# Designing an antibody Fv against a DUF4258 domain-containing protein

Our target is a bacterial DUF4258 domain-containing protein: MNFIISAHAMQRSTERGIPREMIEEILSNPDKIIDDESGEDGQKVYQSLFTFSNEKTYLVQVFVNVSSEPLVVKTTYRTSKLNKYYES

Our starting Fv, numbered sequentially along each chain: VH: EVQLVESGGGLVKPGGSLRLSCAASGFTFSDYWMHWVRQTPEKRLEWVATISRDGSSTYFPDSVKGRFTISRDNAKNSLYLQMNSLRAEDTAVYYCARLYFRRDWPGIAKLDVWGQGTTVTVSS VL: DIVMTQTPLSLSVTPGQPASISCKSSQRLMDDDPNTYLNWYLQKPGQSPQLLIYYVSNRYSGVPDRFSGSGSGTDFTLKISRVEAEDVGVYYCMQNLQYPYTFGGGTKVEIK

Every structure and binding effect we discuss is a computational prediction, not a measurement.

## 1. Heavy-chain W33F

Carrying heavy-chain W33F, the binder is predicted to attach less firmly than the start, our running best. The tryptophan lies against target Glu21 and Glu24 and hydrogen-bonds to Glu25. With phenylalanine, no reliable pose emerges, perhaps because its smaller ring has no hydrogen-bond donor.

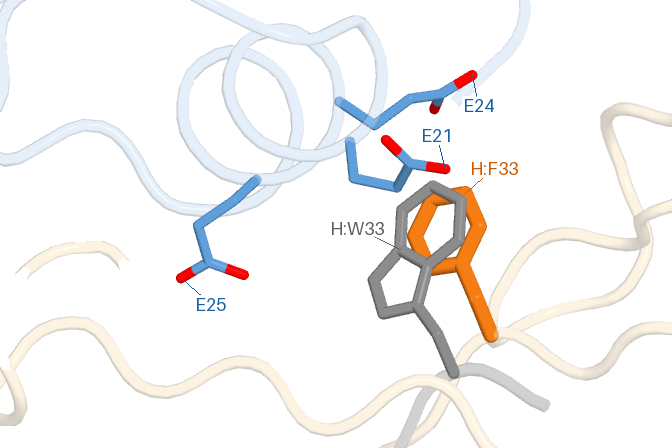
Heavy-chain W33F, old side chain gray and new orange, with target Glu21, Glu24 and Glu25 in blue. In every panel, a dashed line is a polar contact in that particular model; the description keeps to bonds found in a majority of the models.

## 2. Heavy-chain S57K and D104S

With heavy-chain S57K and D104S, we expect a weaker binder than the running best. Heavy-chain Ser57 hydrogen-bonds to target Glu24, while the aspartate only grazes target Thr51. The variant's placement is uncertain, and we cannot blame either mutation individually.

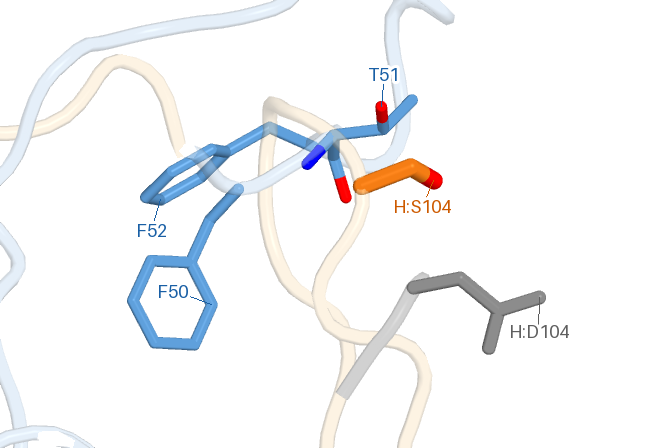
Heavy-chain D104S, overlaid on the earlier pose, near target Phe50, Thr51 and Phe52.

## 3. Light-chain Y37E

Next we assess light-chain Y37E, whose computed binding is weaker than the running best's. The tyrosine covers target Gly17 and Pro19 and hydrogen-bonds to the Gly17 backbone. Glutamate gives no dependable pose; a charge is probably a poor substitute for a ring against this loop.

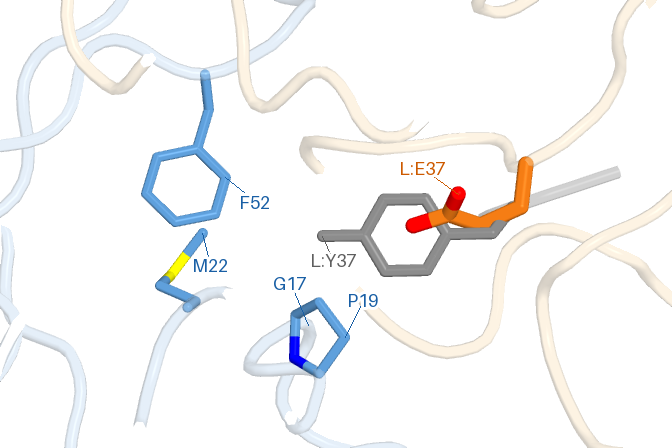
Light-chain Y37E with target Gly17, Pro19, Met22 and Phe52.

## 4. Heavy-chain R53F

Heavy-chain R53F is predicted to loosen attachment relative to the running best. The arginine forms a salt bridge with target Glu25. Phenylalanine cannot pair with that charge, which may explain why no convincing complex appears.

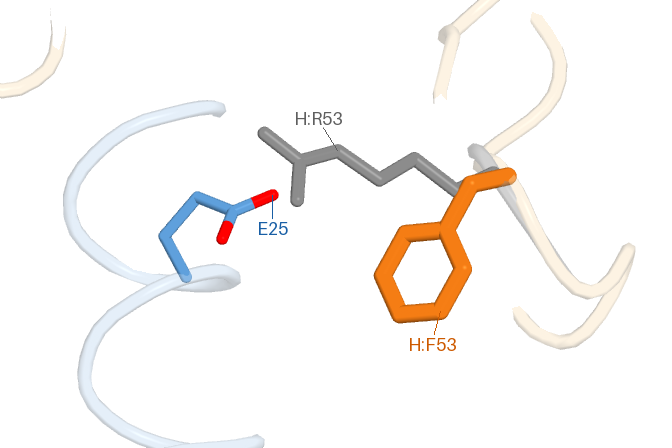
Heavy-chain R53F, overlaid on the earlier pose, beside target Glu25.

## 5. Heavy-chain R103W and light-chain N35R

Carrying heavy-chain R103W and light-chain N35R, the binder is modelled as weaker than the running best. Heavy-chain Arg103 does three jobs: it pairs with target Asp31, hydrogen-bonds to the Asn29 backbone and leans on Phe50. Light-chain Asn35 has no consistent contact. The new pose is unresolved; we suspect the lost arginine, but cannot separate the mutations.

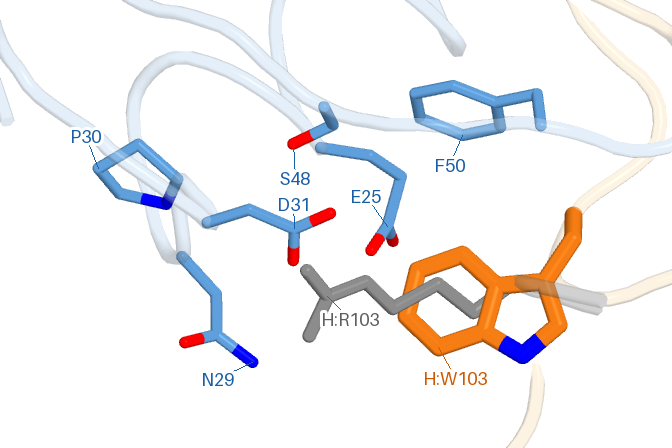
Heavy-chain R103W, overlaid on the earlier pose, near target Asn29, Asp31 and Phe50.

## 6. Light-chain M30V

Now consider light-chain M30V, whose predicted binding falls below the running best's. Methionine rests against target Arg16, whereas the valine variant cannot be placed reliably. Valine branches close to the backbone and may fit this loop awkwardly.

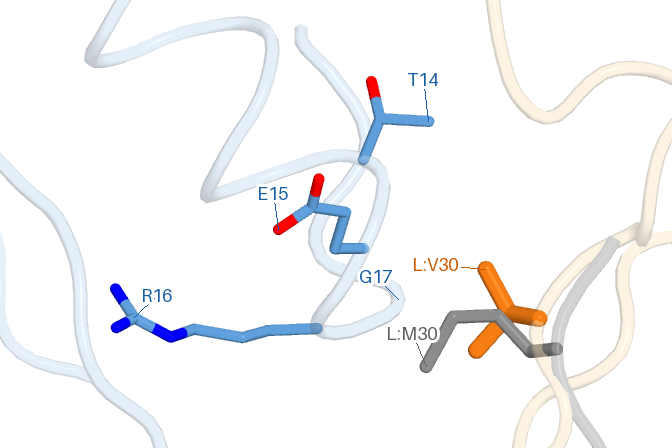
Light-chain M30V with target Thr14, Glu15, Arg16 and Gly17.

## 7. Heavy-chain R103S

With heavy-chain R103S, we expect a looser hold than the running best's. This time the arginine changes alone, and the pose is again uncertain. Serine presumably lacks both the reach for target Asn29 and Phe50 and the charge for Asp31.

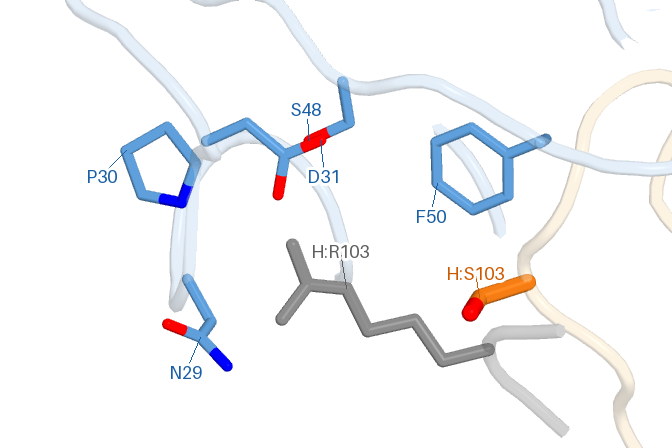
Heavy-chain R103S, overlaid on the earlier pose, near target Asn29, Asp31 and Phe50.

## 8. Heavy-chain W33N and light-chain D33Q

Heavy-chain W33N with light-chain D33Q gives a weaker predicted binder than the running best, with no trustworthy pose. The aspartate has no steady target partner, so losing the tryptophan's contacts with target Glu21, Glu24 and Glu25 is the likelier cause, though this step cannot isolate it.

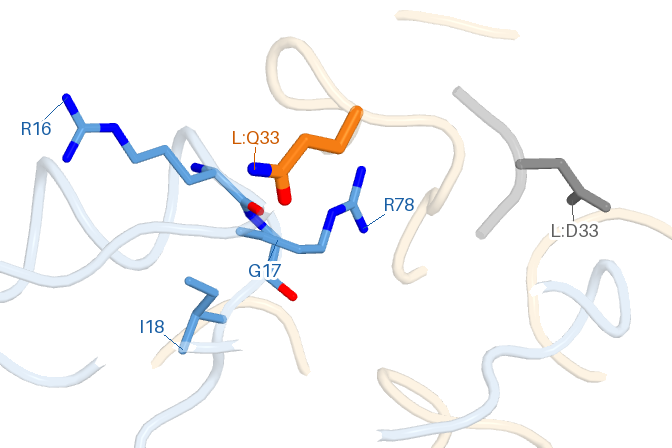
Light-chain D33Q, overlaid on the earlier pose, near target Arg16, Gly17, Ile18 and Arg78.

## 9. Light-chain M30G

Here we assess light-chain M30G, and its computed binding is far stronger than the running best's. The contact with target Arg16 goes, and glycine merely brushes target Thr14, Glu15 and Gly17. Elsewhere, light-chain Gln98 gains a hydrogen bond to target Thr14.

Remember that valine, also smaller than methionine, fares worse. Having no side chain at all, or a freer backbone, may be what lets the light chain settle. We carry M30G forward.

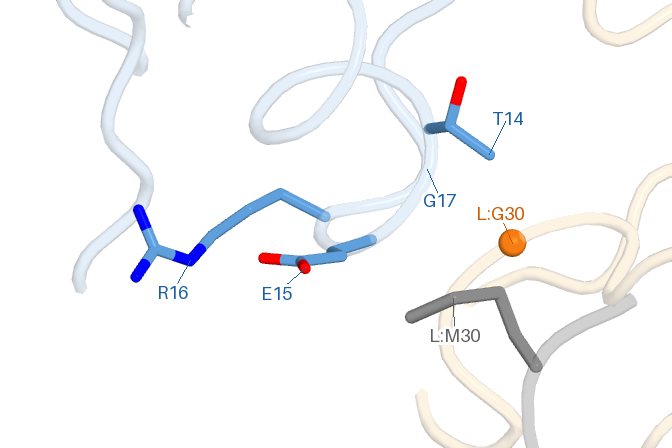
Light-chain M30G with target Thr14, Glu15, Arg16 and Gly17.

## 10. Heavy-chain R103V

Carrying heavy-chain R103V, the binder is predicted to attach far less firmly. In our new running best, this arginine forms salt bridges with target Glu25 and Asp31, touches Phe50, and hydrogen-bonds to Ser48 and the Asn29 and Thr51 backbones. Valine yields no clear pose, plausibly because a short, nonpolar side chain cannot sustain that network.

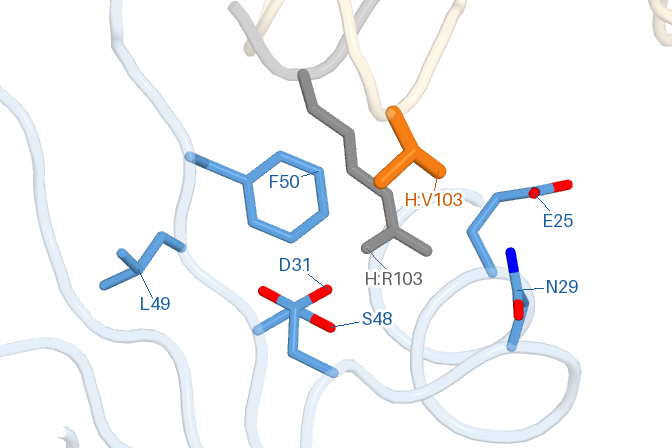
Heavy-chain R103V with target Glu25, Asn29, Asp31, Ser48 and Phe50.

## 11. Heavy-chain F101Y

With heavy-chain F101Y, we expect a weaker binder than the running best. Phenylalanine nestles among target Glu21, Met22, Glu25 and Phe50; tyrosine keeps only Glu25. The light chain gains some packing, but heavy-chain Arg103 loses its salt bridge to target Glu25. The added hydroxyl seems hard to accommodate here.

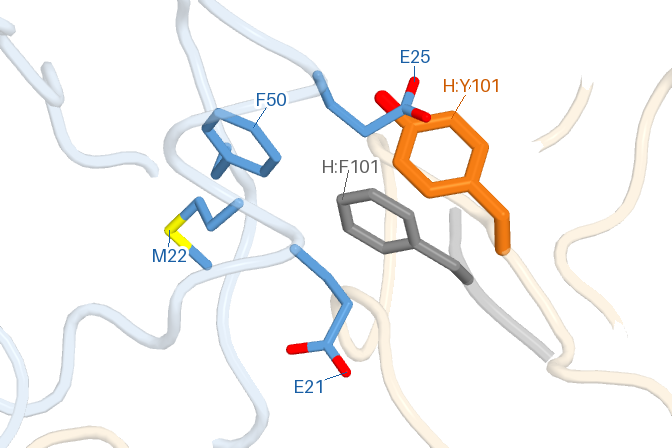
Heavy-chain F101Y with target Glu21, Met22, Glu25 and Phe50.

## 12. Light-chain P34I

We turn to light-chain P34I, whose modelled binding is stronger than the running best's. Isoleucine keeps proline's contacts with target Phe52, Tyr58 and Arg78 and its backbone hydrogen bond to Ser53. It stops touching target Asn54, which now hydrogen-bonds to the light-chain Asp33 backbone.

Releasing proline's constraint may help the loop fit. Yet contacts disappear elsewhere, including the bridge from heavy-chain Arg103 to target Glu25, so the explanation is incomplete. We keep P34I.

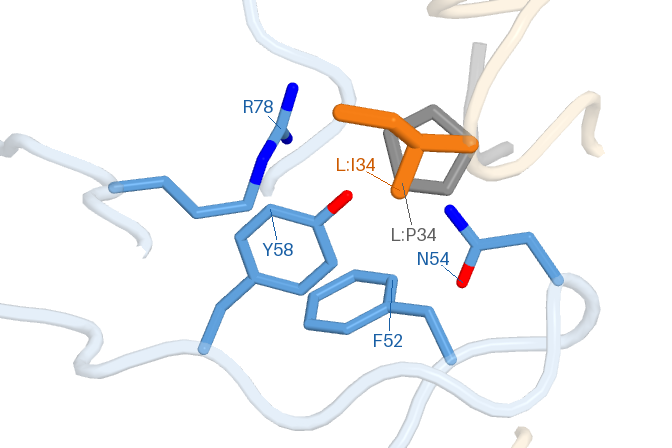
Light-chain P34I with target Phe52, Asn54, Tyr58 and Arg78.

## 13. Heavy-chain W105K and G107L

Carrying heavy-chain W105K and G107L, the binder is predicted to attach about as firmly as the running best. Tryptophan touches target Thr51, Phe52 and Ser53; lysine retains only Thr51. Where glycine has no stable contact, leucine reaches target Met22, Phe50 and Phe52 and makes a backbone hydrogen bond with Thr51. Gains and losses may cancel, and we keep neither mutation.

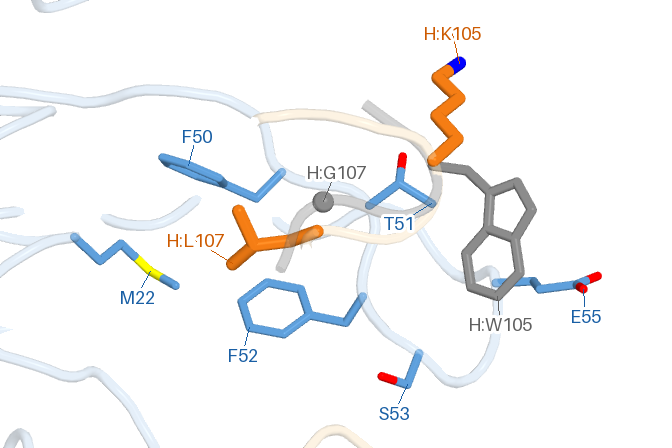
Heavy-chain W105K and G107L with target Met22, Phe50, Thr51, Phe52 and Ser53.

## 14. Heavy-chain A109F

With heavy-chain A109F, we expect much the same binder as the running best. Unlike alanine, phenylalanine reaches target Glu21 and Met22, but heavy-chain Trp105 loses touch with target Thr51 and Ser53. That looks like an even trade, and the running best stands.

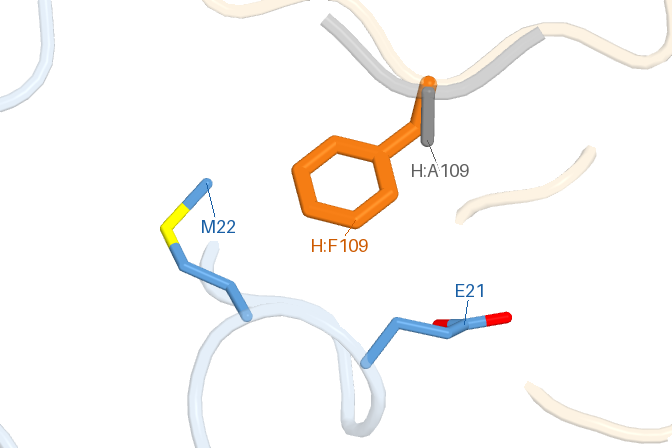
Heavy-chain A109F with target Glu21 and Met22.

## 15. Heavy-chain G107L and A109F

Now we assess heavy-chain G107L and A109F together, and predicted binding is stronger than the running best's. Neither original residue steadily contacts the target. Leucine again meets target Met22, Phe50 and Phe52 and bonds to the Thr51 backbone, while phenylalanine covers Pro19 and Glu21.

Heavy-chain Phe101 trades target Phe50 for Glu21, and heavy-chain Arg103 loses its bonds to the target's Asn29 and Thr51 backbones. The added nonpolar packing apparently outweighs that cost. Since A109F alone is neutral, leucine seems to contribute, but we never see it alone. We carry both forward.

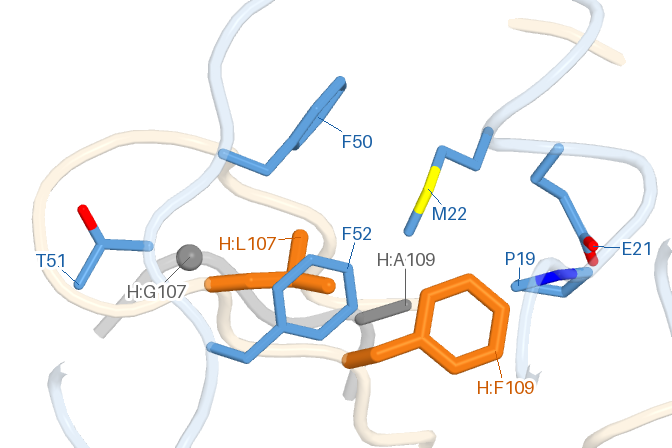
Heavy-chain G107L and A109F with target Pro19, Glu21, Met22, Phe50, Thr51 and Phe52.

## 16. Heavy-chain Y59R

Heavy-chain Y59R leaves predicted attachment about as firm as the running best's. Tyrosine touches target Arg20 and Glu24, hydrogen-bonding to the latter. Arginine keeps only target Arg20, bringing like charges together. These contacts do not explain the tolerance, and we retain tyrosine.

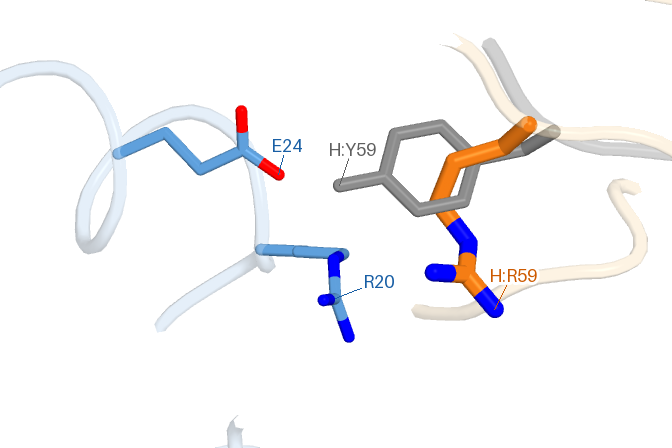
Heavy-chain Y59R with target Arg20 and Glu24.

## 17. Heavy-chain P106R

Carrying heavy-chain P106R, the binder is modelled as little different from the running best. Proline touches target Thr51, and arginine adds Ser53. It forms no salt bridge, so its charge may offer little. Proline stays.

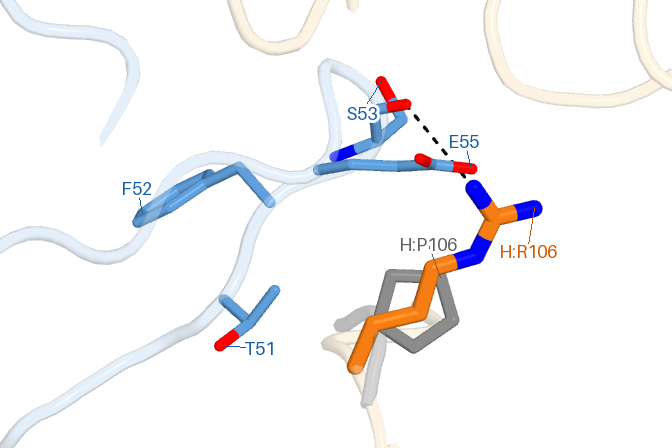
Heavy-chain P106R with target Thr51, Phe52, Ser53 and Glu55.

## 18. Heavy-chain L111M and light-chain Y37F

For heavy-chain L111M with light-chain Y37F, computed binding is on par with the running best's. Neither leucine nor methionine consistently touches the target. Phenylalanine preserves packing against target Gly17 and Pro19 without tyrosine's hydrogen bond, while some heavy-chain contacts with target Glu24 and Glu25 lapse. Alongside Y37E, this suggests the ring matters more than the hydroxyl. We adopt neither mutation.

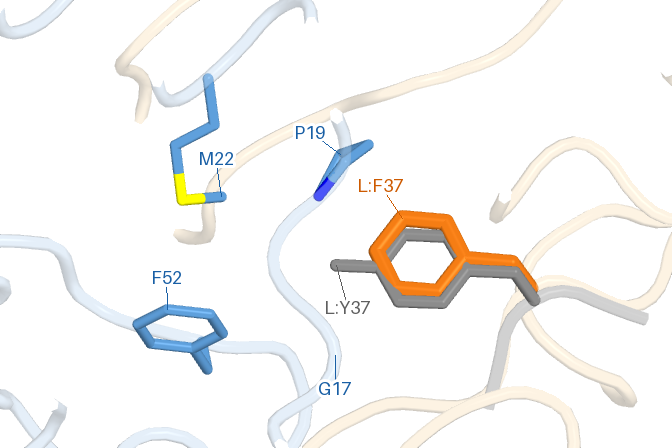
Light-chain Y37F with target Gly17, Pro19, Met22 and Phe52.

## What this target wants

Our overall best carries light-chain M30G and P34I with heavy-chain G107L and A109F, and its predicted binding is far stronger than the start's.

Its sequence: VH: EVQLVESGGGLVKPGGSLRLSCAASGFTFSDYWMHWVRQTPEKRLEWVATISRDGSSTYFPDSVKGRFTISRDNAKNSLYLQMNSLRAEDTAVYYCARLYFRRDWPLIFKLDVWGQGTTVTVSS VL: DIVMTQTPLSLSVTPGQPASISCKSSQRLGDDDINTYLNWYLQKPGQSPQLLIYYVSNRYSGVPDRFSGSGSGTDFTLKISRVEAEDVGVYYCMQNLQYPYTFGGGTKVEIK

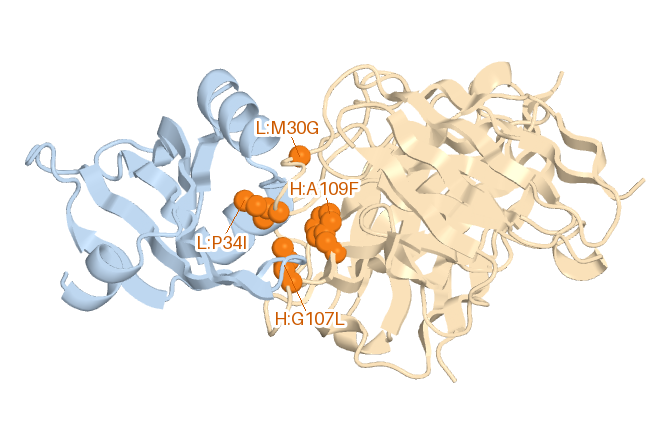
The final complex, target pale blue and binder pale orange, with side chains that differ from the start as orange spheres.

Facing the target's acidic Glu21, Glu24, Glu25 and Asp31, the predictions favor aromatic rings, hydrogen-bond donors and positive charge: heavy-chain Trp33, Arg53 and Arg103. Around target Pro19, Met22, Phe50 and Phe52, they favor nonpolar bulk: heavy-chain Phe101, plus Leu107 and Phe109 together. In the light chain, they prefer glycine at 30, isoleucine at 34 and an aromatic ring at 37. Heavy-chain positions 59 and 106 tolerate arginine without benefit.

The predictions argue against shrinking heavy-chain Trp33, replacing heavy-chain Arg53 or Arg103 with uncharged residues, or adding a hydroxyl to heavy-chain Phe101. In the light chain, they disfavor valine at 30 and glutamate at 37.